Minibinder design against a Nonomuraea carboxymethylenebutenolidase

The target is a carboxymethylenebutenolidase from Nonomuraea, and the chain used here may be one domain of the protein.

Target sequence: MPVREVRIPLPDGAALAATLALPEGAAPVSGWPGVVVVHEIYGVEPDMLDVVRSFAEHGYAAVLPDLYSHGSRVRCLARALHQLATGRPGGPAADLDVTRRWLAGREEIDGGRLGVIGFCMGGGFALAYAAGAPPGVRAASVNYGAVPRRQEELSSVCPVVASYGGRDQGFRAHGSRLREHLRALGIDHDVTVYQEAGHSFMTDGHHPIAGLALFPLRHGLVRPAADDAWRRTFAFFDRYVAGQGVTGSAPPGTEPA

The starting design is a 63-residue minibinder: MEVYFYYNEDTGYIKIIAHEPDEGTMIAEYDENTDDLYITFIDIDGDKTYYYFDDDDNEYERN

A model of the two together, with the target as the first chain:
Amino acid sequence: MPVREVRIPLPDGAALAATLALPEGAAPVSGWPGVVVVHEIYGVEPDMLDVVRSFAEHGYAAVLPDLYSHGSRVRCLARALHQLATGRPGGPAADLDVTRRWLAGREEIDGGRLGVIGFCMGGGFALAYAAGAPPGVRAASVNYGAVPRRQEELSSVCPVVASYGGRDQGFRAHGSRLREHLRALGIDHDVTVYQEAGHSFMTDGHHPIAGLALFPLRHGLVRPAADDAWRRTFAFFDRYVAGQGVTGSAPPGTEPA
Amino acid sequence: MEVYFYYNEDTGYIKIIAHEPDEGTMIAEYDENTDDLYITFIDIDGDKTYYYFDDDDNEYERN
């Protein structure tokens, strides 16, 4: 699937750089379902572009904003980290909402059928953004990302699919925390911990410095876990975003990873 | 931008180092036990400044 570089207007007159991919063919009369993809701490890398393509191949219009494209890249990262640590609105959460509005405003997109998916740092932002119950967001995919300690922060979140690695010492406890929060709140979820996987196990990212960063994260692709996590993610989005999960007539299919 | 990530779950210490050739290096240190967050920026000339963020998400330099 070809990707397109686009610019998403910001309220201050600047723009976010972003990558868009659309499914092949003409849009359905009701429009395609959409997904906002939230990148890892590394920014827009080839593995994140592959995620965008994979969603387009599965019938979702996918957009990946470059959260580091509003001015200085290191300052964007600093602001993102501060915001993730404090939970305050603005910055990346505002950029995600601008991105959602932009996507939902397109003629070919059904703005009432959206998902958000994030990885690592982006997993934390995807969860935090979804917890604000943004219009049209029907499911969130949270992958090896930070989970708030207080369950009430998730009281309004949409259904969540999430994947964590059991060898990821930094984030493995967040998987159990997320599952317990969502269970206690009565929110539909599929939270899976893969005992043989570490951090960033769902994509084939070449981050040599991060891959050497530390034993505690066990960073890198683990194909059996990744294949299952993607299968669960697409099944979940097909059900809650696309509206296919209740038909029972959809044939079982092999979905590209 | 090159990013290094370190987490010690026993101590709650998080350290992130990011480098961009045309901008410099950012070092973020977060202590999960105290909620302290410190950000140091080292520009291309090697000069250090300290950054912190207030409640309105504003950026400040400290010398």

The site runs along a helical stretch of the target from Arg73 to Thr86 and takes in nearby loops, including those carrying Ile41, Tyr42 and Phe215. The binder faces it mainly with β-strands. Every structure and binding effect described here is computed, not measured. Each trial alters the baseline, meaning the best design so far.

The first trial changes binder Tyr4 to Met, on the first strand, where the tyrosine rests against target Ile209. Computed binding stays about level, and the baseline stands. The methionine lies against target Leu214 instead, so one nonpolar contact seems to substitute for another.

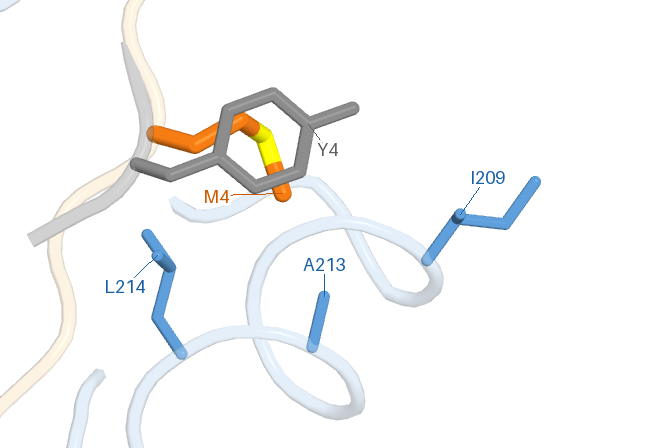
Tyr4 to Met near target Ile209, Ala213 and Leu214, with the old side chain gray, the new one orange and the target's residues blue. The close-ups each come from a single predicted structure, whose polar contacts are dashed; a bond that most other predictions lack is treated as absent in the text.

The second trial combines Tyr7 to Leu with Tyr51 to Arg. Binder Tyr7 only grazes target Gly170, Leu214 and Pro216, while Tyr51, on the fifth strand, leans on target Arg75 and hydrogen bonds to it. Predicted affinity is essentially unchanged, and neither change is kept. Leu7 is as loosely engaged as its predecessor, and Arg51 finds no stable partner. The hydrogen bond to Arg75 may be worth little, though the two changes could offset each other.

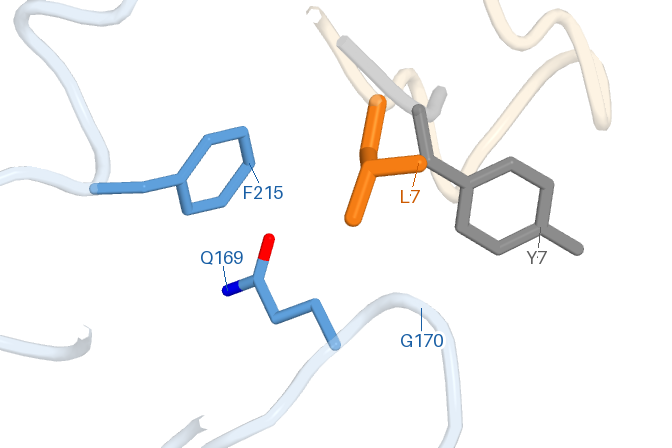
Tyr7 to Leu, shown with target Gln169, Gly170 and Phe215.

The third trial changes binder Tyr51 to Phe, removing the hydroxyl from the ring that meets target Arg75. The design is predicted to bind far more tightly and becomes the baseline. The ring now sits against target Ala78. A wholly nonpolar side chain probably suits this small hydrophobic patch better than tyrosine or arginine, whose polar ends need water or a partner.

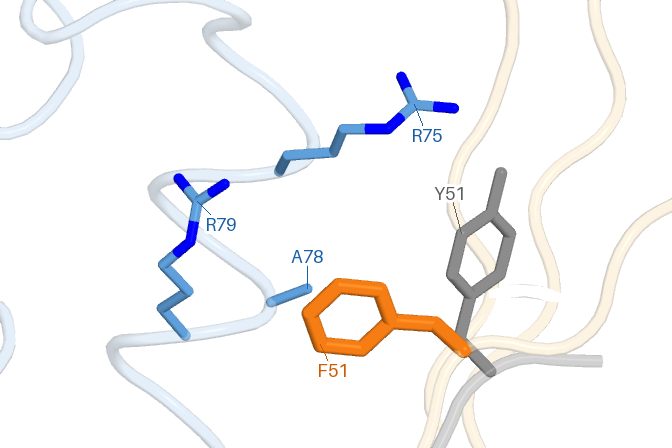
Tyr51 to Phe, shown with target Arg75, Ala78 and Arg79.

The fourth trial makes two changes, Phe41 to Tyr and Phe51 to Tyr. Binder Phe41, on the fourth strand, covers target Val74, Arg75 and Ala78, and Phe51 also touches Ala78. Computed binding goes down sharply, and both are discarded. Tyr51 recovers its hydrogen bond to Arg75 and Tyr41 still meets Val74 and Arg75, but neither ring holds Ala78. Undoing the previous gain at position 51 could explain the loss, so this says little about Tyr41 itself.

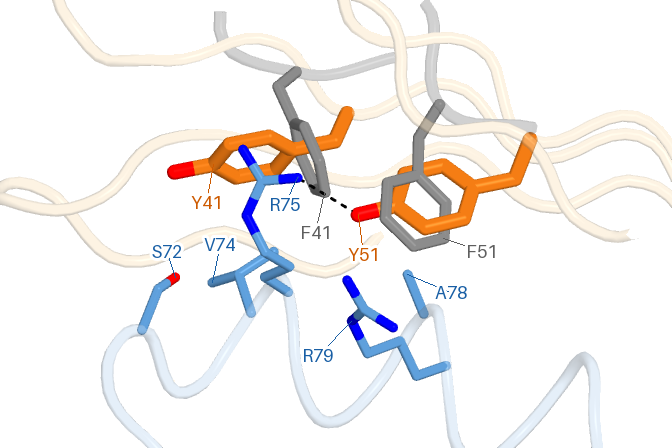
Phe41 to Tyr and Phe51 to Tyr, shown with target Val74, Arg75, Ala78 and Arg79.

The fifth trial changes binder Phe53 to Asn, replacing a fifth-strand ring that lies against target His82. The modelled interaction gets much weaker, and Phe53 stays. The asparagine merely brushes target His82, Ala85 and Thr86, and binder Tyr30, Leu37 and Phe51 lose contacts along the same helix. The ring appears to help seat its neighbors as well as covering the histidine.

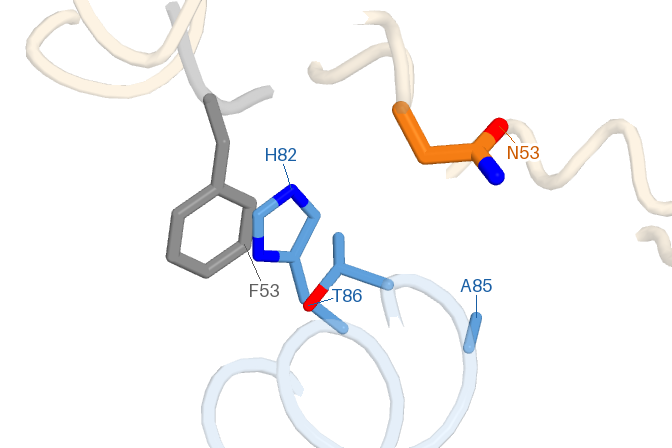
Phe53 to Asn near target His82, Ala85 and Thr86, with the old binder laid onto the new pose.

The sixth trial changes the same ring beside target His82, this time Phe53 to Ala. Predicted affinity falls steeply, and the change is dropped. Alanine hardly reaches the histidine. The backbone of binder Tyr52 gains a hydrogen bond to it, but salt bridges from binder Glu59 and Glu61 to target Arg79 and Arg75 disappear. Since polar and nonpolar replacements both cost so much, the broad surface of the ring is probably what matters.

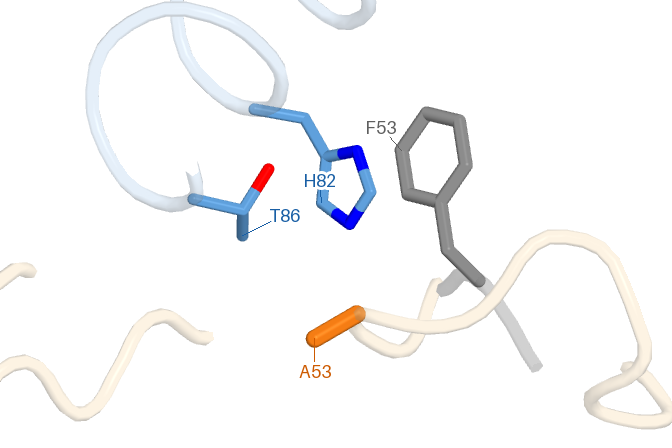
Phe53 to Ala near target His82 and Thr86, with the old binder laid onto the new pose.

The seventh trial pairs Met26 to Glu with Phe41 to Leu. Binder Met26, on the third strand, nestles among target Leu77, Ala78 and Leu81, and Phe41 covers target Val74, Arg75 and Ala78. The pair is expected to reduce affinity greatly and is not kept. No reliable bound arrangement emerges, so there are no new contacts to read. Burying a carboxylate against leucines is a plausible cause, but the smaller side chain at 41 may contribute.

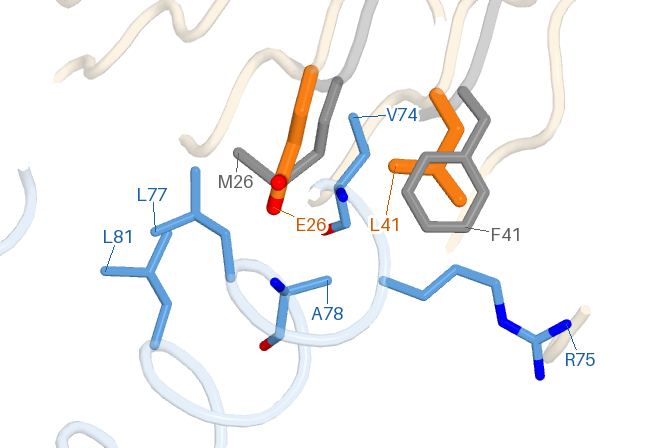
Met26 to Glu and Phe41 to Leu, shown with target Val74, Arg75, Leu77, Ala78 and Leu81.

The eighth trial changes binder Phe5 to Tyr, on the first strand, where the ring touches target Phe215 and Leu217. The modelled interaction is about as strong as before, so the baseline keeps Phe5. Tyrosine retains Leu217 and trades Phe215 for Leu214, suggesting that this loop can accommodate either ring.

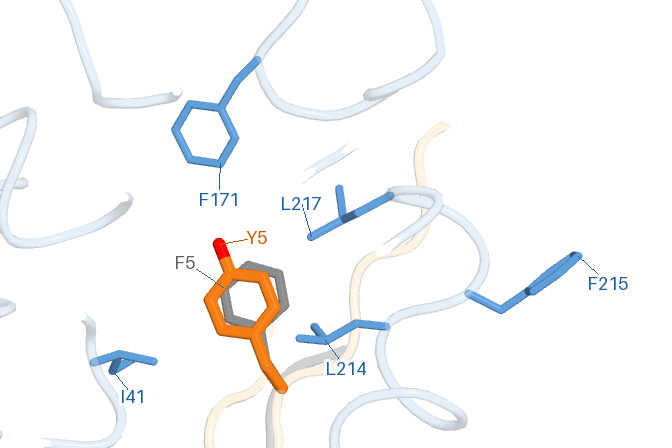
Phe5 to Tyr, shown with target Leu214, Phe215 and Leu217.

The ninth trial combines Met1 to Tyr with Glu59 to Trp. Binder Met1 tucks against target Tyr68, Arg73, Val74 and Leu77, and Glu59, on the sixth strand, forms a salt bridge with target Arg79. The design is predicted to bind far more weakly and is set aside. Its placement on the target is too uncertain to interpret. Either bulky ring might fit poorly where a flexible chain sat, and their effects cannot be separated.

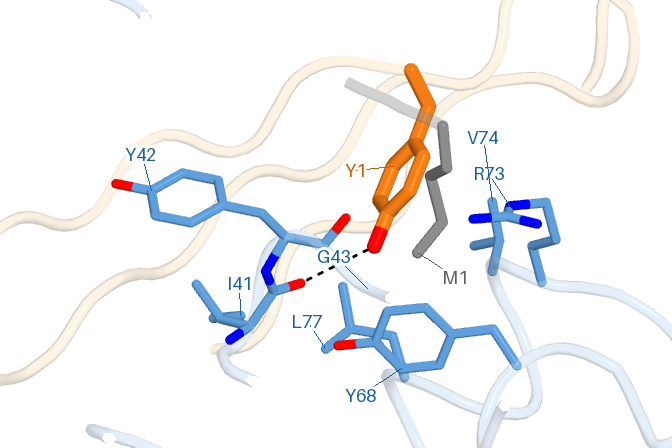
Met1 to Tyr, shown with target Tyr68, Arg73, Val74 and Leu77.

The tenth trial changes binder Phe5 to Ser, again at the contact with target Phe215 and Leu217. Computed binding goes down, and Phe5 remains. Serine loses both partners and only skims target Leu214. Given that tyrosine is tolerated, the likely cause is lost packing surface more than the hydroxyl itself.

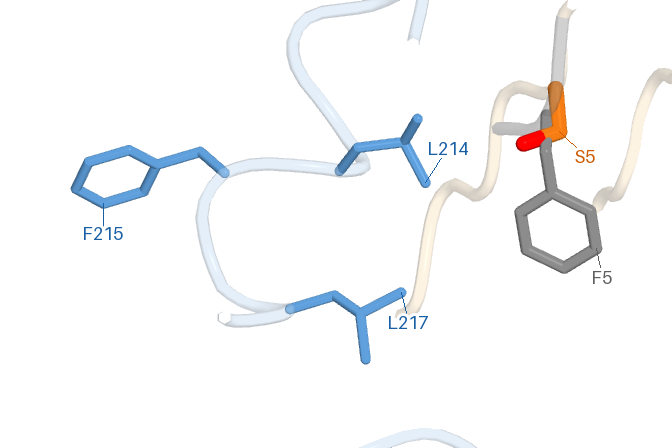
Phe5 to Ser, shown with target Leu214, Phe215 and Leu217.

The eleventh trial changes binder Glu59 to Met, taking the charge from the side chain paired with target Arg79. Predicted affinity rises, and Met59 joins the baseline. The methionine lies against both target Arg75 and Arg79, while binder Met26 gains target Val74 and binder Ala28 gains target Leu81. Arginine has a hydrocarbon stem beneath its charged tip, and covering two such stems may be worth more than one salt bridge that competes with water.

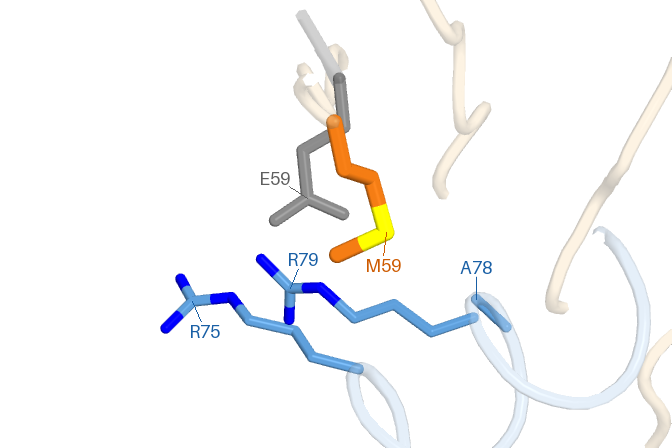
Glu59 to Met, shown with target Arg75, Ala78 and Arg79.

The twelfth trial combines Tyr6 to Asp with Phe41 to Tyr. In this baseline, binder Tyr6 on the first strand touches target Ala213, and Phe41 touches target Val74. The pair is expected to enhance affinity, and both are carried forward. Asp6 has no lasting target contact, and Tyr41 keeps Val74. Elsewhere, binder Met1 reaches target Ile41, binder Phe5 meets target Phe171, and the backbone of binder Glu9 hydrogen bonds to target Arg149. The first strand may have settled differently, but neither change can be credited alone. Tyr41 is at least acceptable here, which points further to Tyr51 as the cause of the fourth trial's loss.

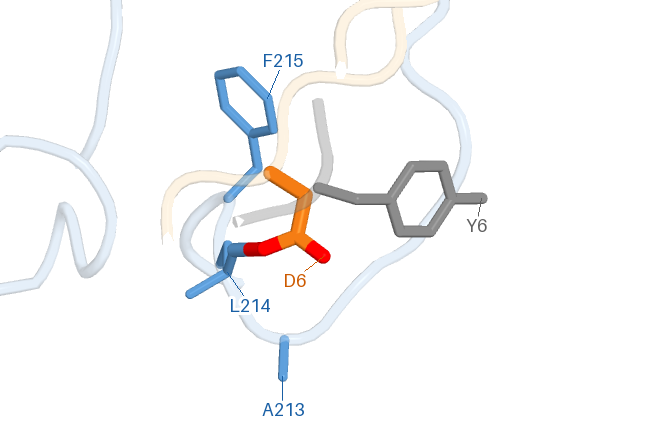
Tyr6 to Asp, shown with target Ala213, Leu214 and Phe215.

The thirteenth trial changes binder Val3 to Ile, adding one carbon to a first-strand side chain that sits against target Ile41 and Tyr42. The modelled interaction gets weaker, so Val3 stays. Isoleucine touches the same two residues, but binder Met1 loses target Ile41 and the Glu9 backbone loses its bond to target Arg149. The space may already be full, with extra bulk nudging the strand away.

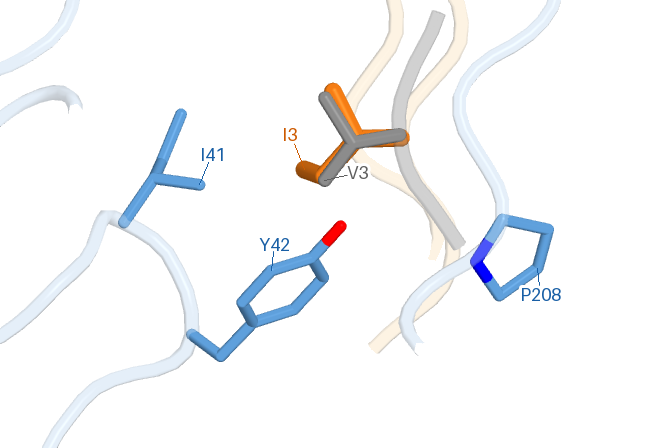
Val3 to Ile, shown with target Ile41, Tyr42 and Pro208.

The fourteenth trial changes binder Glu20 to Ile, on the second strand, where the glutamate forms a salt bridge with target Arg73. Predicted affinity falls, and the change is not adopted. Isoleucine contacts target Leu77, and binder Glu23 takes over the salt bridge, but Met1 slips off target Ile41 and Tyr42, and Phe5 leaves target Phe171. Unlike at position 59, exchanging charge for packing does not pay, perhaps because it disturbs the neighboring first strand.

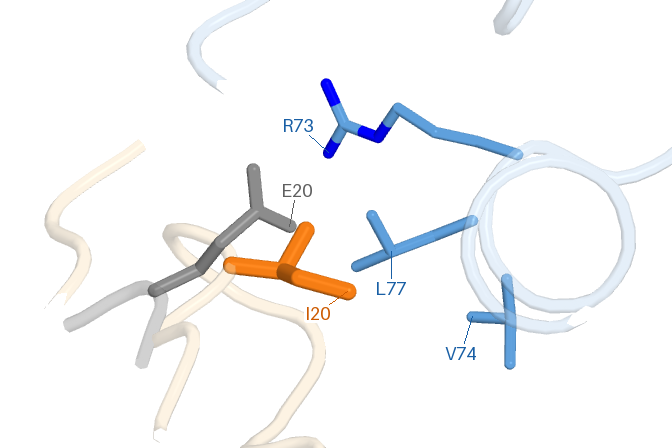
Glu20 to Ile, shown with target Arg73, Val74 and Leu77.

The fifteenth trial changes binder Leu37 to Gln, on the fourth strand, where leucine rests against target His82 and Thr86. The design is predicted to bind more weakly, and Leu37 is retained. Glutamine hydrogen bonds to His82 but gives up the leucine's packing, while binder Ile39 loses target Leu81 and the Glu9 backbone loses target Arg149. One polar bond seemingly cannot replace a close nonpolar fit here.

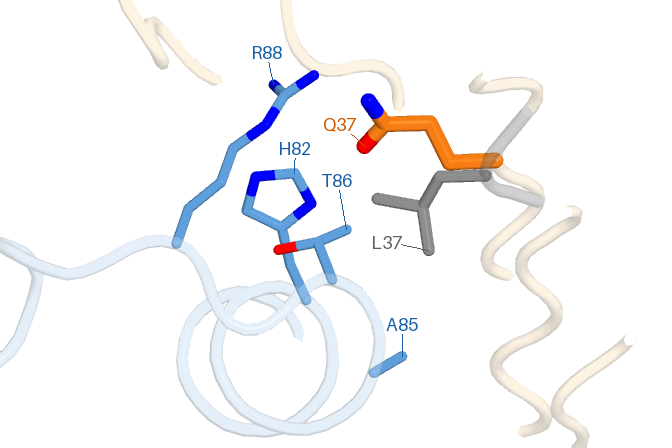
Leu37 to Gln, shown with target His82, Ala85, Thr86 and Arg88.

The best design overall comes from the twelfth trial and carries Tyr6 to Asp, Phe41 to Tyr, Tyr51 to Phe and Glu59 to Met. It is predicted to bind far more tightly than the start, with a confidently modelled interface.

Final sequence: MEVYFDYNEDTGYIKIIAHEPDEGTMIAEYDENTDDLYITYIDIDGDKTYFYFDDDDNMYERN

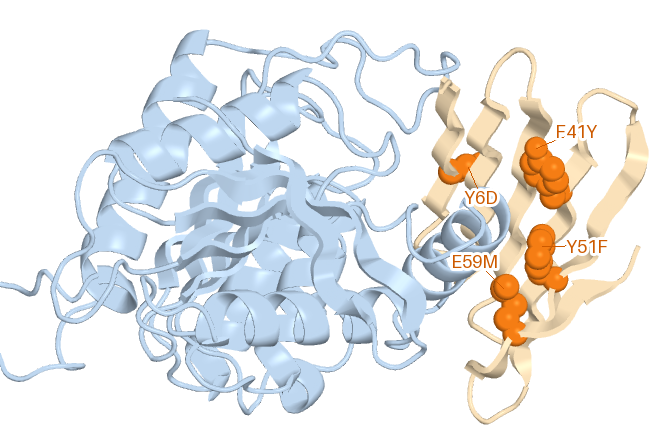
The whole final complex, with the target pale blue, the binder pale orange and the side chains that differ from the start as orange spheres.

For this target, the predictions favor a largely nonpolar sheet laid over the helix from Val74 to Thr86. On the binder, that means phenylalanine at 51 over target Ala78, a broad ring at 53 and leucine at 37 beside target His82, and methionine at 59 along target Arg75 and Arg79. Binder Met26 and a ring at 41 complete this face, though neither is tested alone. On the first strand, the models prefer valine to isoleucine at 3, against target Ile41 and Tyr42, and an aromatic ring at 5.

Charge appears best placed around the rim, where binder Glu20 pairs with target Arg73 and, in the final model, binder Glu9 and Glu32 pair with target Arg149. The predictions argue against shrinking the rings at 5 and 53, enlarging Val3, replacing Glu20 with isoleucine, or trading nonpolar packing at 37 or 51 for a hydrogen bond.